# Designing a minibinder for the DcrB-related protein of Pantoea anthophila

Target sequence: MKNHLACLEGKVSFNEDVNVQNLDFIKFRTGQQISVSRDRLPEGNTFHDHISQQLSNAHKVFNRFNLVKMEKFAEQTPFTDVIHIIYNFSSGPAAEQRAWQVTYACLFANEKIMNFTSVYPDEEAMKNESNRLYHCVTNFIMNKN

Starting binder: RITIITLDAEEAREAMDELEEEGYSVLQLFFFTDDDGDPTLVLILSRKSDDDDDDDDDDIDIIILIVNFNS

Predicted complex (target, then binder):
């Protein structure tokens, strides 16, 4: 049960329970930004099933949802397990406009998840820029503790 | 200009249809699990404002949808 905010600069406490979410954005001079978000793995769920449930929920919201990839990322990383996710869906006023979402969901510390996500305006942008996400995952340096 | 709306999944699907017709596209999205263990999806949608003046920088309209998947 959390009753405080802890951030880079310090901490503030409350006399009540709070929900704190941290989100980082990485903006480049060109191309799409990367978001870094945090999630947790509920007890009793496997990592794969948790991600599968998120994809099922995405299907409920997005039109013409198309799952392209959901697979274990086998390269060396500081994370316990990584799932590489690609899907696209209808996004924008023209019927053929599609957004392409890429996420590396990264499990660590038994039940913590760090997600590195970008959303691209088309498949070509994704292919040209997705190495930035790959770099985040393969070059991440975990803090001690 | 930024607008934030909290919705359930069915409302979000309807809102997405309406916002796509208004020229919005998905700029960013992410999932997290709330304190009760319920899945949440955040969608950040953007469009270029049609009312831009030629003598100003481009304006962007932002809508943020917070979608709760309650059982």
């Amino acid at each position: 049960m959390k009753n405080h905010l802890a951030c880079l600069e310090g901490k503030v406490s409350f006399n009540e329970d709070v929900n704190v979410q941290n989100l980082d954005f990485i903006k480049f001079r060109t191309g799409q930004q990367i978001s870094v978000s945090r999630d947790r793995l509920p007890e009793g769920n496997t990592f794969h099933d948790h991600i599968s449930q998120q994809l099922s929920n995405a299907h409920k919201v997005f039109n013409r949802f198309n799952l392209v990839k959901m697979e274990k990322f086998a390269e060396q990383t500081p994370f316990t397990d990584v799932i590489h996710i690609i899907y696209n869906f209808s996004s924008g006023p023209a019927a053929e406009q599609r957004a392409w979402q890429v996420t590396y969901a990264c499990l660590f510390a038994n039940e913590k998840i760090m997600n590195f996500t970008s959303v691209y305006p088309d498949e070509e942008a994704m292919k040209n820029e997705s190495n930035r996400l790959y770099h985040c995952v393969t070059n991440f340096i975990m803090n001690k503790n | 200009r930024i607008t934030i709306i909290t919705l359930d999944a069915e409302e979000a699907r309807e809102a997405m249809d309406e916002l796509e017709e208004e020229g919005y596209s998905v700029l960013q999205l992410f999932f997290f699990t709330d304190d009760d263990g319920d899945p949440t999806l955040v969608l950040i949608l953007s469009r270029k404002s049609d009312d831009d003046d030629d003598d100003d920088d481009d304006d962007i309209d932002i809508i943020i949808l917070i979608v709760n998947f309650n059982s």

All structures and binding outcomes described here are computed predictions, and none is a measurement.

## Step 1

The binder changes F30Y, D36E and I44R leave predicted affinity about level, so the starting design remains the incumbent, the best so far. On strand 2, Y30 lies against target L23 and S37 just as phenylalanine does, suggesting room for the hydroxyl. Loop residue E36 only grazes target R40, and position 44 makes no lasting contact.

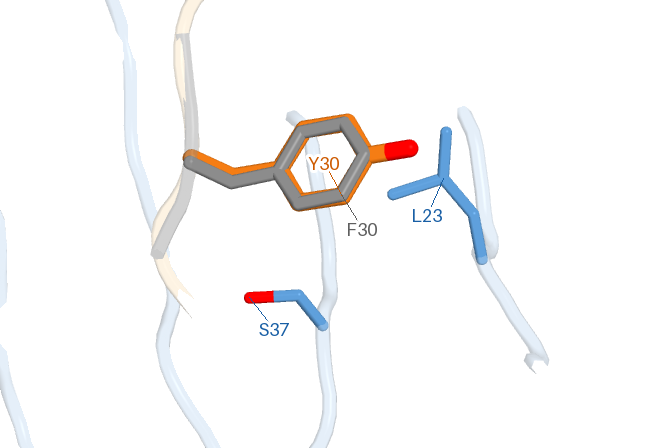
F30Y beside target L23 and S37, with the old side chain gray, the new one orange and target residues blue. Dashes in these pictures mark polar contacts in a single prediction; a bond that most other predictions lack is treated as absent in the text.

## Step 2

Pairing F30Y with D35E makes no appreciable difference to predicted affinity, and neither is kept. The longer loop side chain at 35 reaches target M1 as well as N19, and binder R13 gains a hydrogen bond to the backbone of target K60. These additions bring no evident benefit.

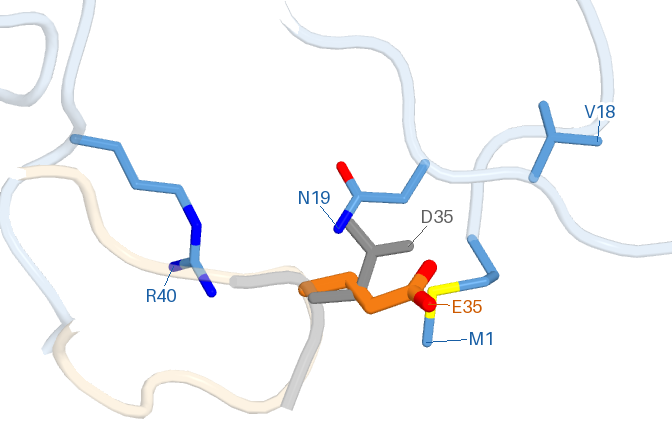
D35E with target M1, V18, N19 and R40.

## Step 3

With Y24E, D35E and L43I, predicted affinity rises, and all three enter the incumbent. E35 now hydrogen-bonds to target N19, I43 on strand 3 keeps leucine's contact with target F62, and loop position 24 stays peripheral. Binder E20 and Q28 gain hydrogen bonds to target N63 and the Q33 backbone, respectively. These polar contacts may help, but no single change can be credited.

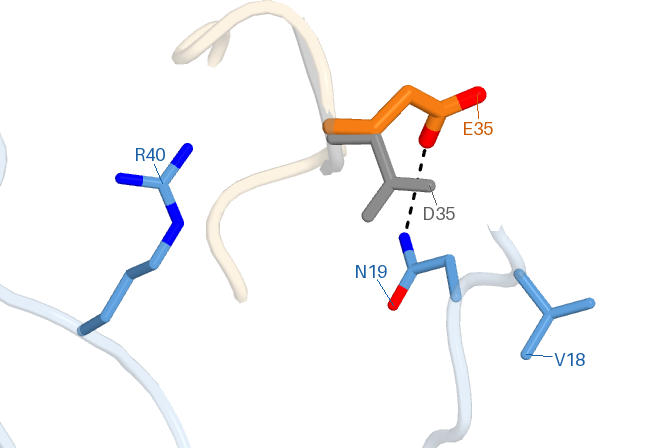
D35E with target V18, N19 and R40.

## Step 4

P39D, I43V and F69L make predicted affinity fall sharply, and the incumbent stands. On strand 4, F69 spans target N57 and V61, whereas leucine reaches only N57. Positions 39 and 43 keep their partners, but binder T33 loses hydrogen bonds to target D39 and R40. Removing the ring from V61 plausibly contributes to the loss.

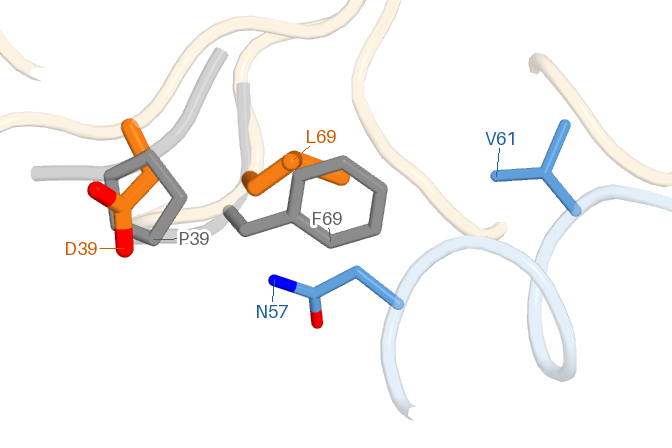
F69L and P39D with target N57 and V61.

## Step 5

After M16W, D17Q and F32T, predicted affinity holds steady, so the set is not retained. On helix 1, W16 touches target F89 as well as F62, while Q17 loses aspartate's hydrogen bond to target N63. T32 exchanges packing against target Q21 for a bond to the R38 backbone. Binder V26 and L41 lose hydrophobic contacts, so gains and losses may cancel.

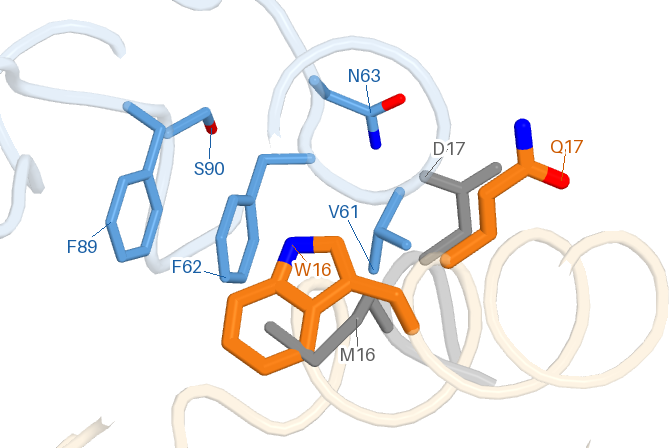
M16W and D17Q with target F62, N63 and F89.

## Step 6

Q28H, D34Q and F69T bring a large fall in predicted affinity and are discarded. T69 hydrogen-bonds to target N57 but, like leucine, misses V61. On strand 2, H28 loses glutamine's hydrogen bond to target S35, and position 34 loses its backbone bond to target R40. Any of these could matter, though the V61 loss echoes step 4.

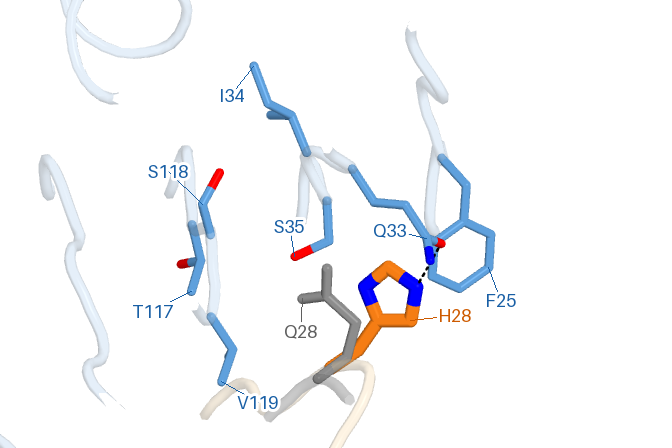
Q28H with target F25, Q33, S35 and T117.

## Step 7

When A12Q, E20M and T33L are combined, predicted affinity falls steeply, leaving the incumbent in place. The variant cannot be placed reliably on the target, so its contacts are unknown. In the incumbent, small A12 sits against target V61, while E20 and T33 hydrogen-bond to target N63 and D39. Crowding at 12 or the loss of those polar groups could be responsible.

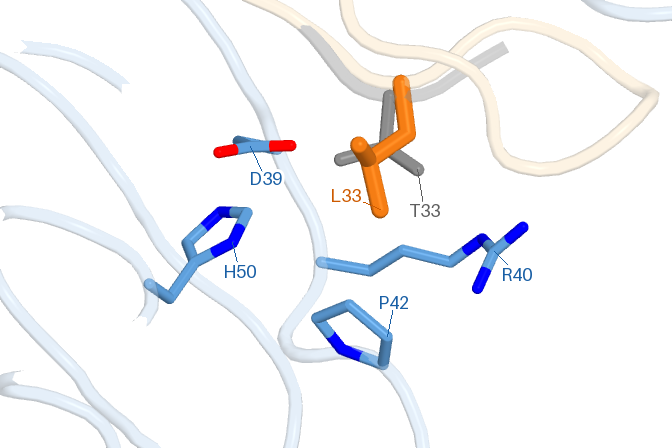
T33L with target D39, R40, P42 and H50.

## Step 8

E20Y with D34S makes predicted affinity fall, and both are dropped. Y20 preserves glutamate's contacts with target N63 and the S90–G92 loop and adds P93. S34, however, no longer forms a backbone hydrogen bond to target R40. Loosening this end of strand 2 may outweigh the extra packing.

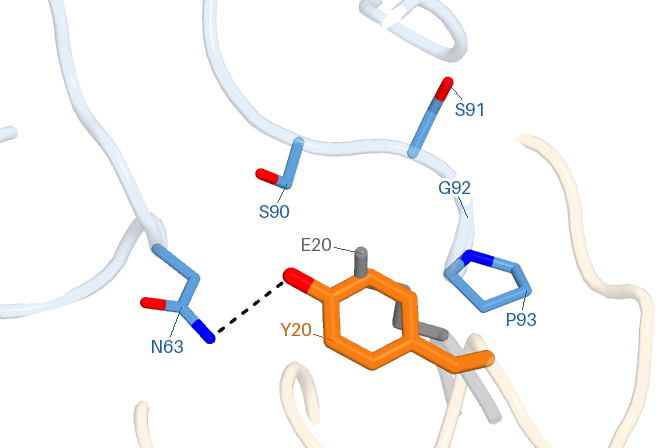
E20Y with target N63 and S90 through P93.

## Step 9

Q28E, L29H and F31W, all on strand 2, send predicted affinity far below the incumbent's and are rejected. L29 occupies a largely hydrophobic site formed by target F62, F89, Q101 and V119. Histidine finds hydrogen bonds to target Y87 and Q101 but leaves V119, and burying its polar ring may be costly. E28 retains only a bond to target S35, while W31 keeps phenylalanine's partners.

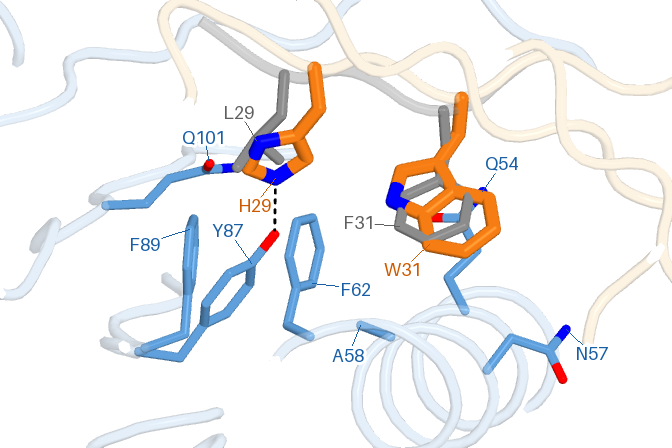
L29H and F31W with target Q54, N57, A58, F62, Y87, F89 and Q101.

## Step 10

F32E and P39Q produce a rise in predicted affinity, giving a new incumbent. Proline on strand 3 only brushes target N57, whereas glutamine's longer amide side chain hydrogen-bonds to it and rests against Q54. E32 largely gives up packing on target Q21. Binder T33 gains target P42 and H50 while losing a bond to the R40 backbone. Q39 is a plausible source of the gain, although it is not tested alone.

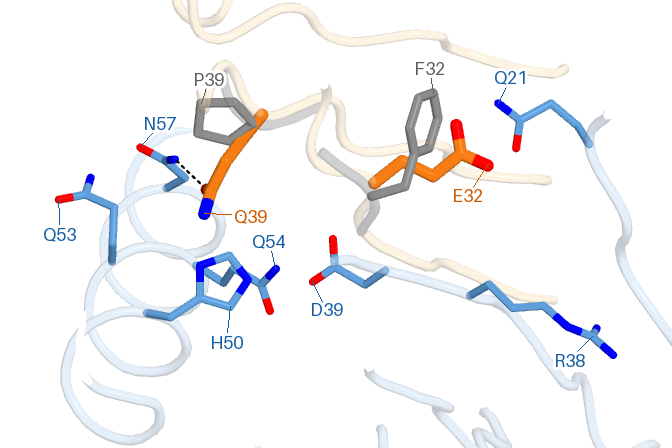
F32E and P39Q with target Q21, R38, D39, Q54 and N57.

## Step 11

With F30H and F31L, predicted affinity falls heavily, so both phenylalanines stay. F31 lies along a target helix, covering Q54, N57 and A58; leucine touches only Q54, and binder Q39 loses its own packing there. H30 still meets target L23 and S37, though a more polar ring may suit that surface less well.

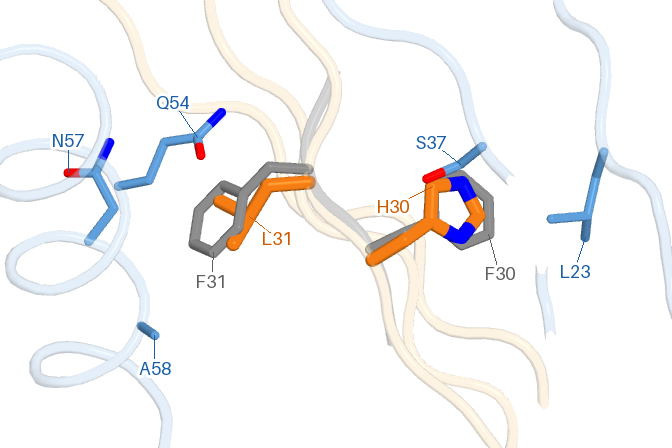
F31L and F30H with target L23, S37, Q54, N57 and A58.

## Step 12

F31S and E32N lead to a fall in predicted affinity and are set aside. Serine also loses target N57 and A58, and a new hydrogen bond from N32 to target Q21 apparently does not compensate. The fall is milder than in step 11 despite the smaller residue at 31, so the accompanying changes may matter too.

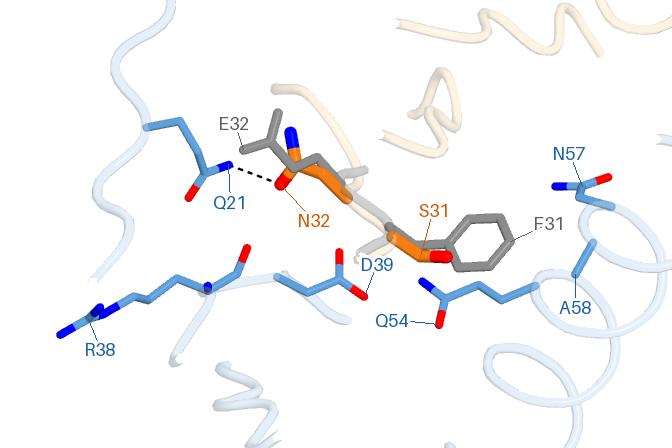
F31S and E32N with target Q21, Q54, N57 and A58.

## Step 13

E32K and D34E leave predicted affinity essentially unchanged, and the incumbent continues. K32 leans on target Q21, and the binder backbone at 34 and 35 gains hydrogen bonds to target R40. Tolerance of a charge reversal suggests that position 32 has no strong electrostatic role.

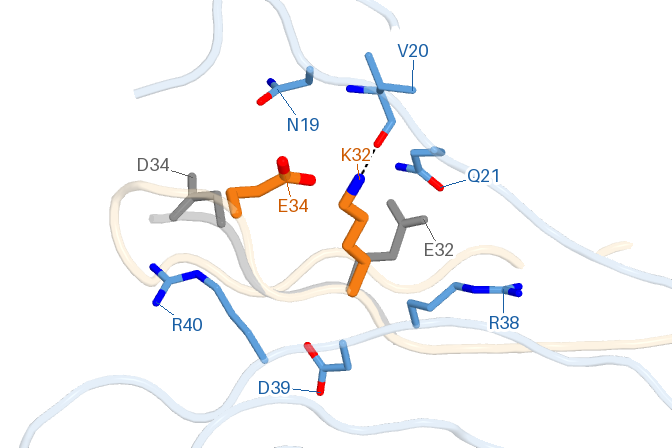
E32K and D34E with target Q21, R38, D39 and R40.

## Step 14

On introducing A9T and L41R, predicted affinity falls a long way, and neither is adopted. No dependable bound arrangement emerges. In the incumbent, A9 on helix 1 scarcely reaches the target, while L41 on strand 3 nestles against target V61 and F62. A long, charged arginine probably fits that nonpolar patch poorly.

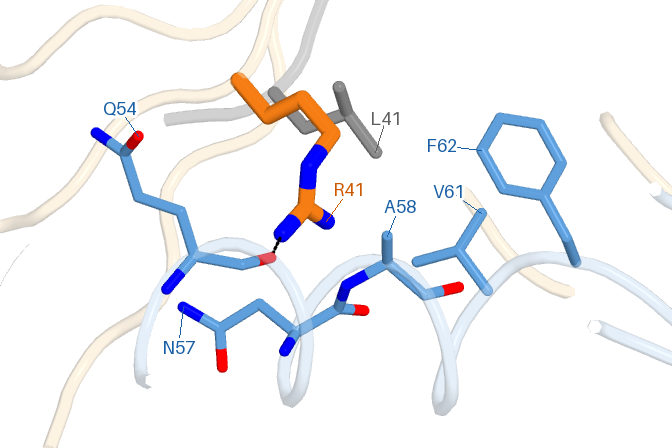
L41R with target A58, V61 and F62.

## Step 15

E20R and F69K together cause a steep fall in predicted affinity and are discarded. R20 stays against the target's S90–G92 loop and adds a hydrogen bond to the G92 backbone. K69 loses the ring's contacts with target N57 and V61 and finds no steady replacement, making it the likelier cause.

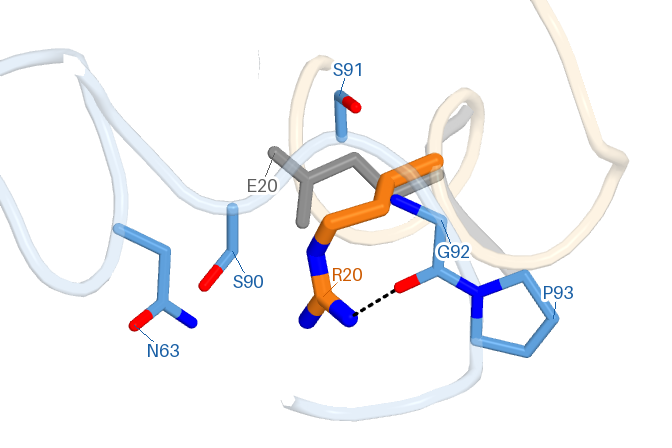
E20R with target N63 and S90 through P93.

## Step 16

Under F30M, E32Y and L41E, predicted affinity falls sharply, and the incumbent holds. M30 keeps target L23 and S37, and Y32 contacts target Q21. E41 retains target F62 but loses V61, while binder F31 slips off target A58. As in step 14, charge at 41 is suspect, although losing the ring at 30 could also contribute.

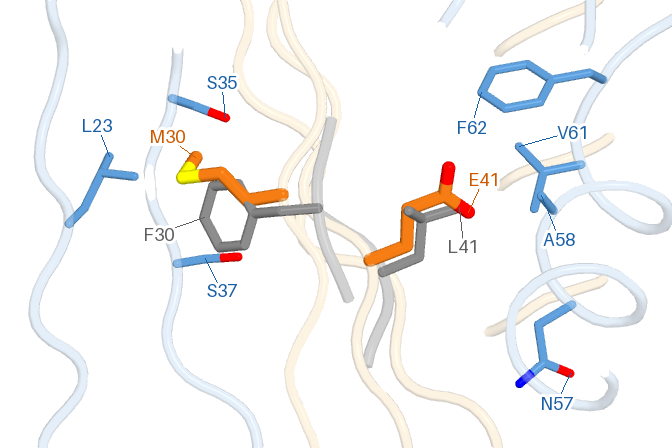
F30M and L41E with target L23, S37, A58, V61 and F62.

## Step 17

E20R returns alongside E35D, and predicted affinity stays about the same, so neither is carried forward. R20 contacts target N63 in addition to the S90–G92 loop, and position 35 remains marginal. Since arginine is tolerated here, F69K probably accounts for the fall in step 15.

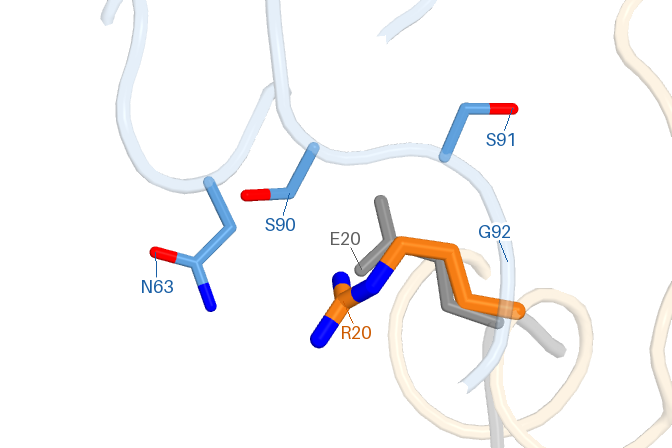
E20R with target N63, S90, S91 and G92.

## Step 18

With M16N and D34L, predicted affinity falls, and the pair is dropped. N16 trades methionine's packing against target F62 for a hydrogen bond to the V61 backbone, and binder L41 loses both those target residues. L34 gains a backbone bond to target R40. The new polar contacts seem a poor exchange for hydrophobic packing.

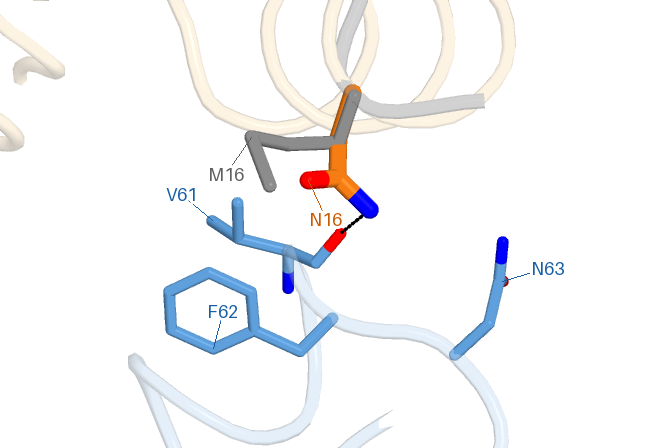
M16N with target V61, F62 and N63.

## Step 19

M16I and E20D have little effect on predicted affinity, and the incumbent is retained. I16 contacts target V61 and F62, supporting the inference that this position accepts hydrophobic side chains of several shapes. The shorter D20 loses target S90 but hydrogen-bonds to the G92 backbone.

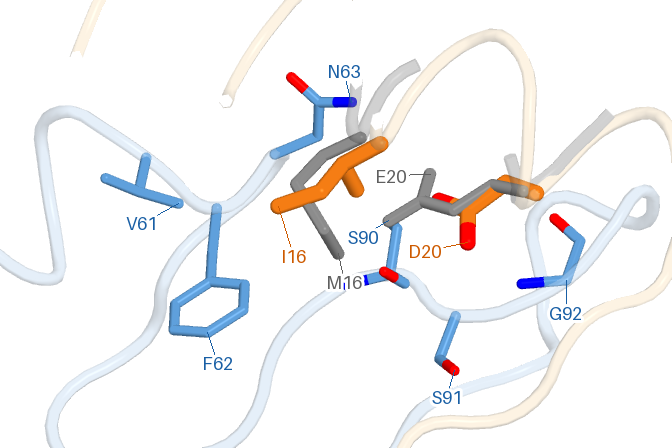
E20D and M16I with target V61, F62, S90, S91 and G92.

## The final design

The best design is the incumbent from step 10. It carries Y24E, F32E, D35E, P39Q and L43I, with a confidently modelled interface and higher predicted affinity than the start.

Final binder: RITIITLDAEEAREAMDELEEEGESVLQLFFETDEDGDQTLVIILSRKSDDDDDDDDDDIDIIILIVNFNS

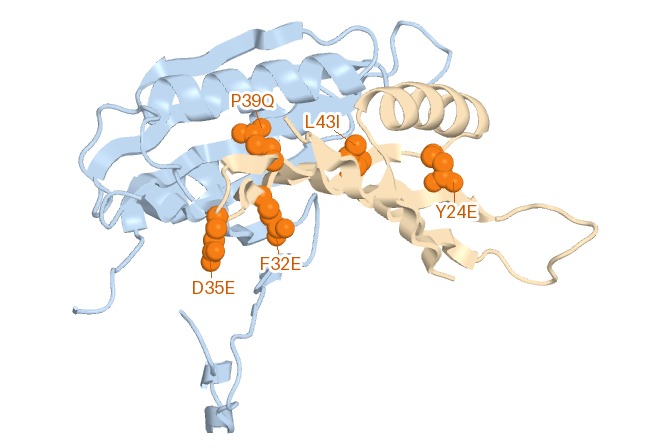
The final complex, with the target pale blue, the binder pale orange and side chains that differ from the start as orange spheres.

## What this target wants from a binder

The predictions favor hydrophobic cover around target V61 and F62: leucine at binder positions 29 and 41, a nonpolar residue at 16, and phenylalanine at 69. They also favor phenylalanine at 31, against target Q54, N57 and A58, and phenylalanine or tyrosine at 30, against target L23 and S37. These preferences are inferred from changes made in groups.

Around that core, the favored design uses neutral polar side chains. Binder Q28 hydrogen-bonds to target S35, T33 to target D39, and Q39 to target N57. Binder positions 20, 32 and 35 accept more variety.

The predictions argue against charge at binder positions 41 and 69, polar residues at 16 and 29, and smaller replacements for the rings at 31 and 69. An added hydrogen bond is not expected to repay the loss of hydrophobic packing at these positions.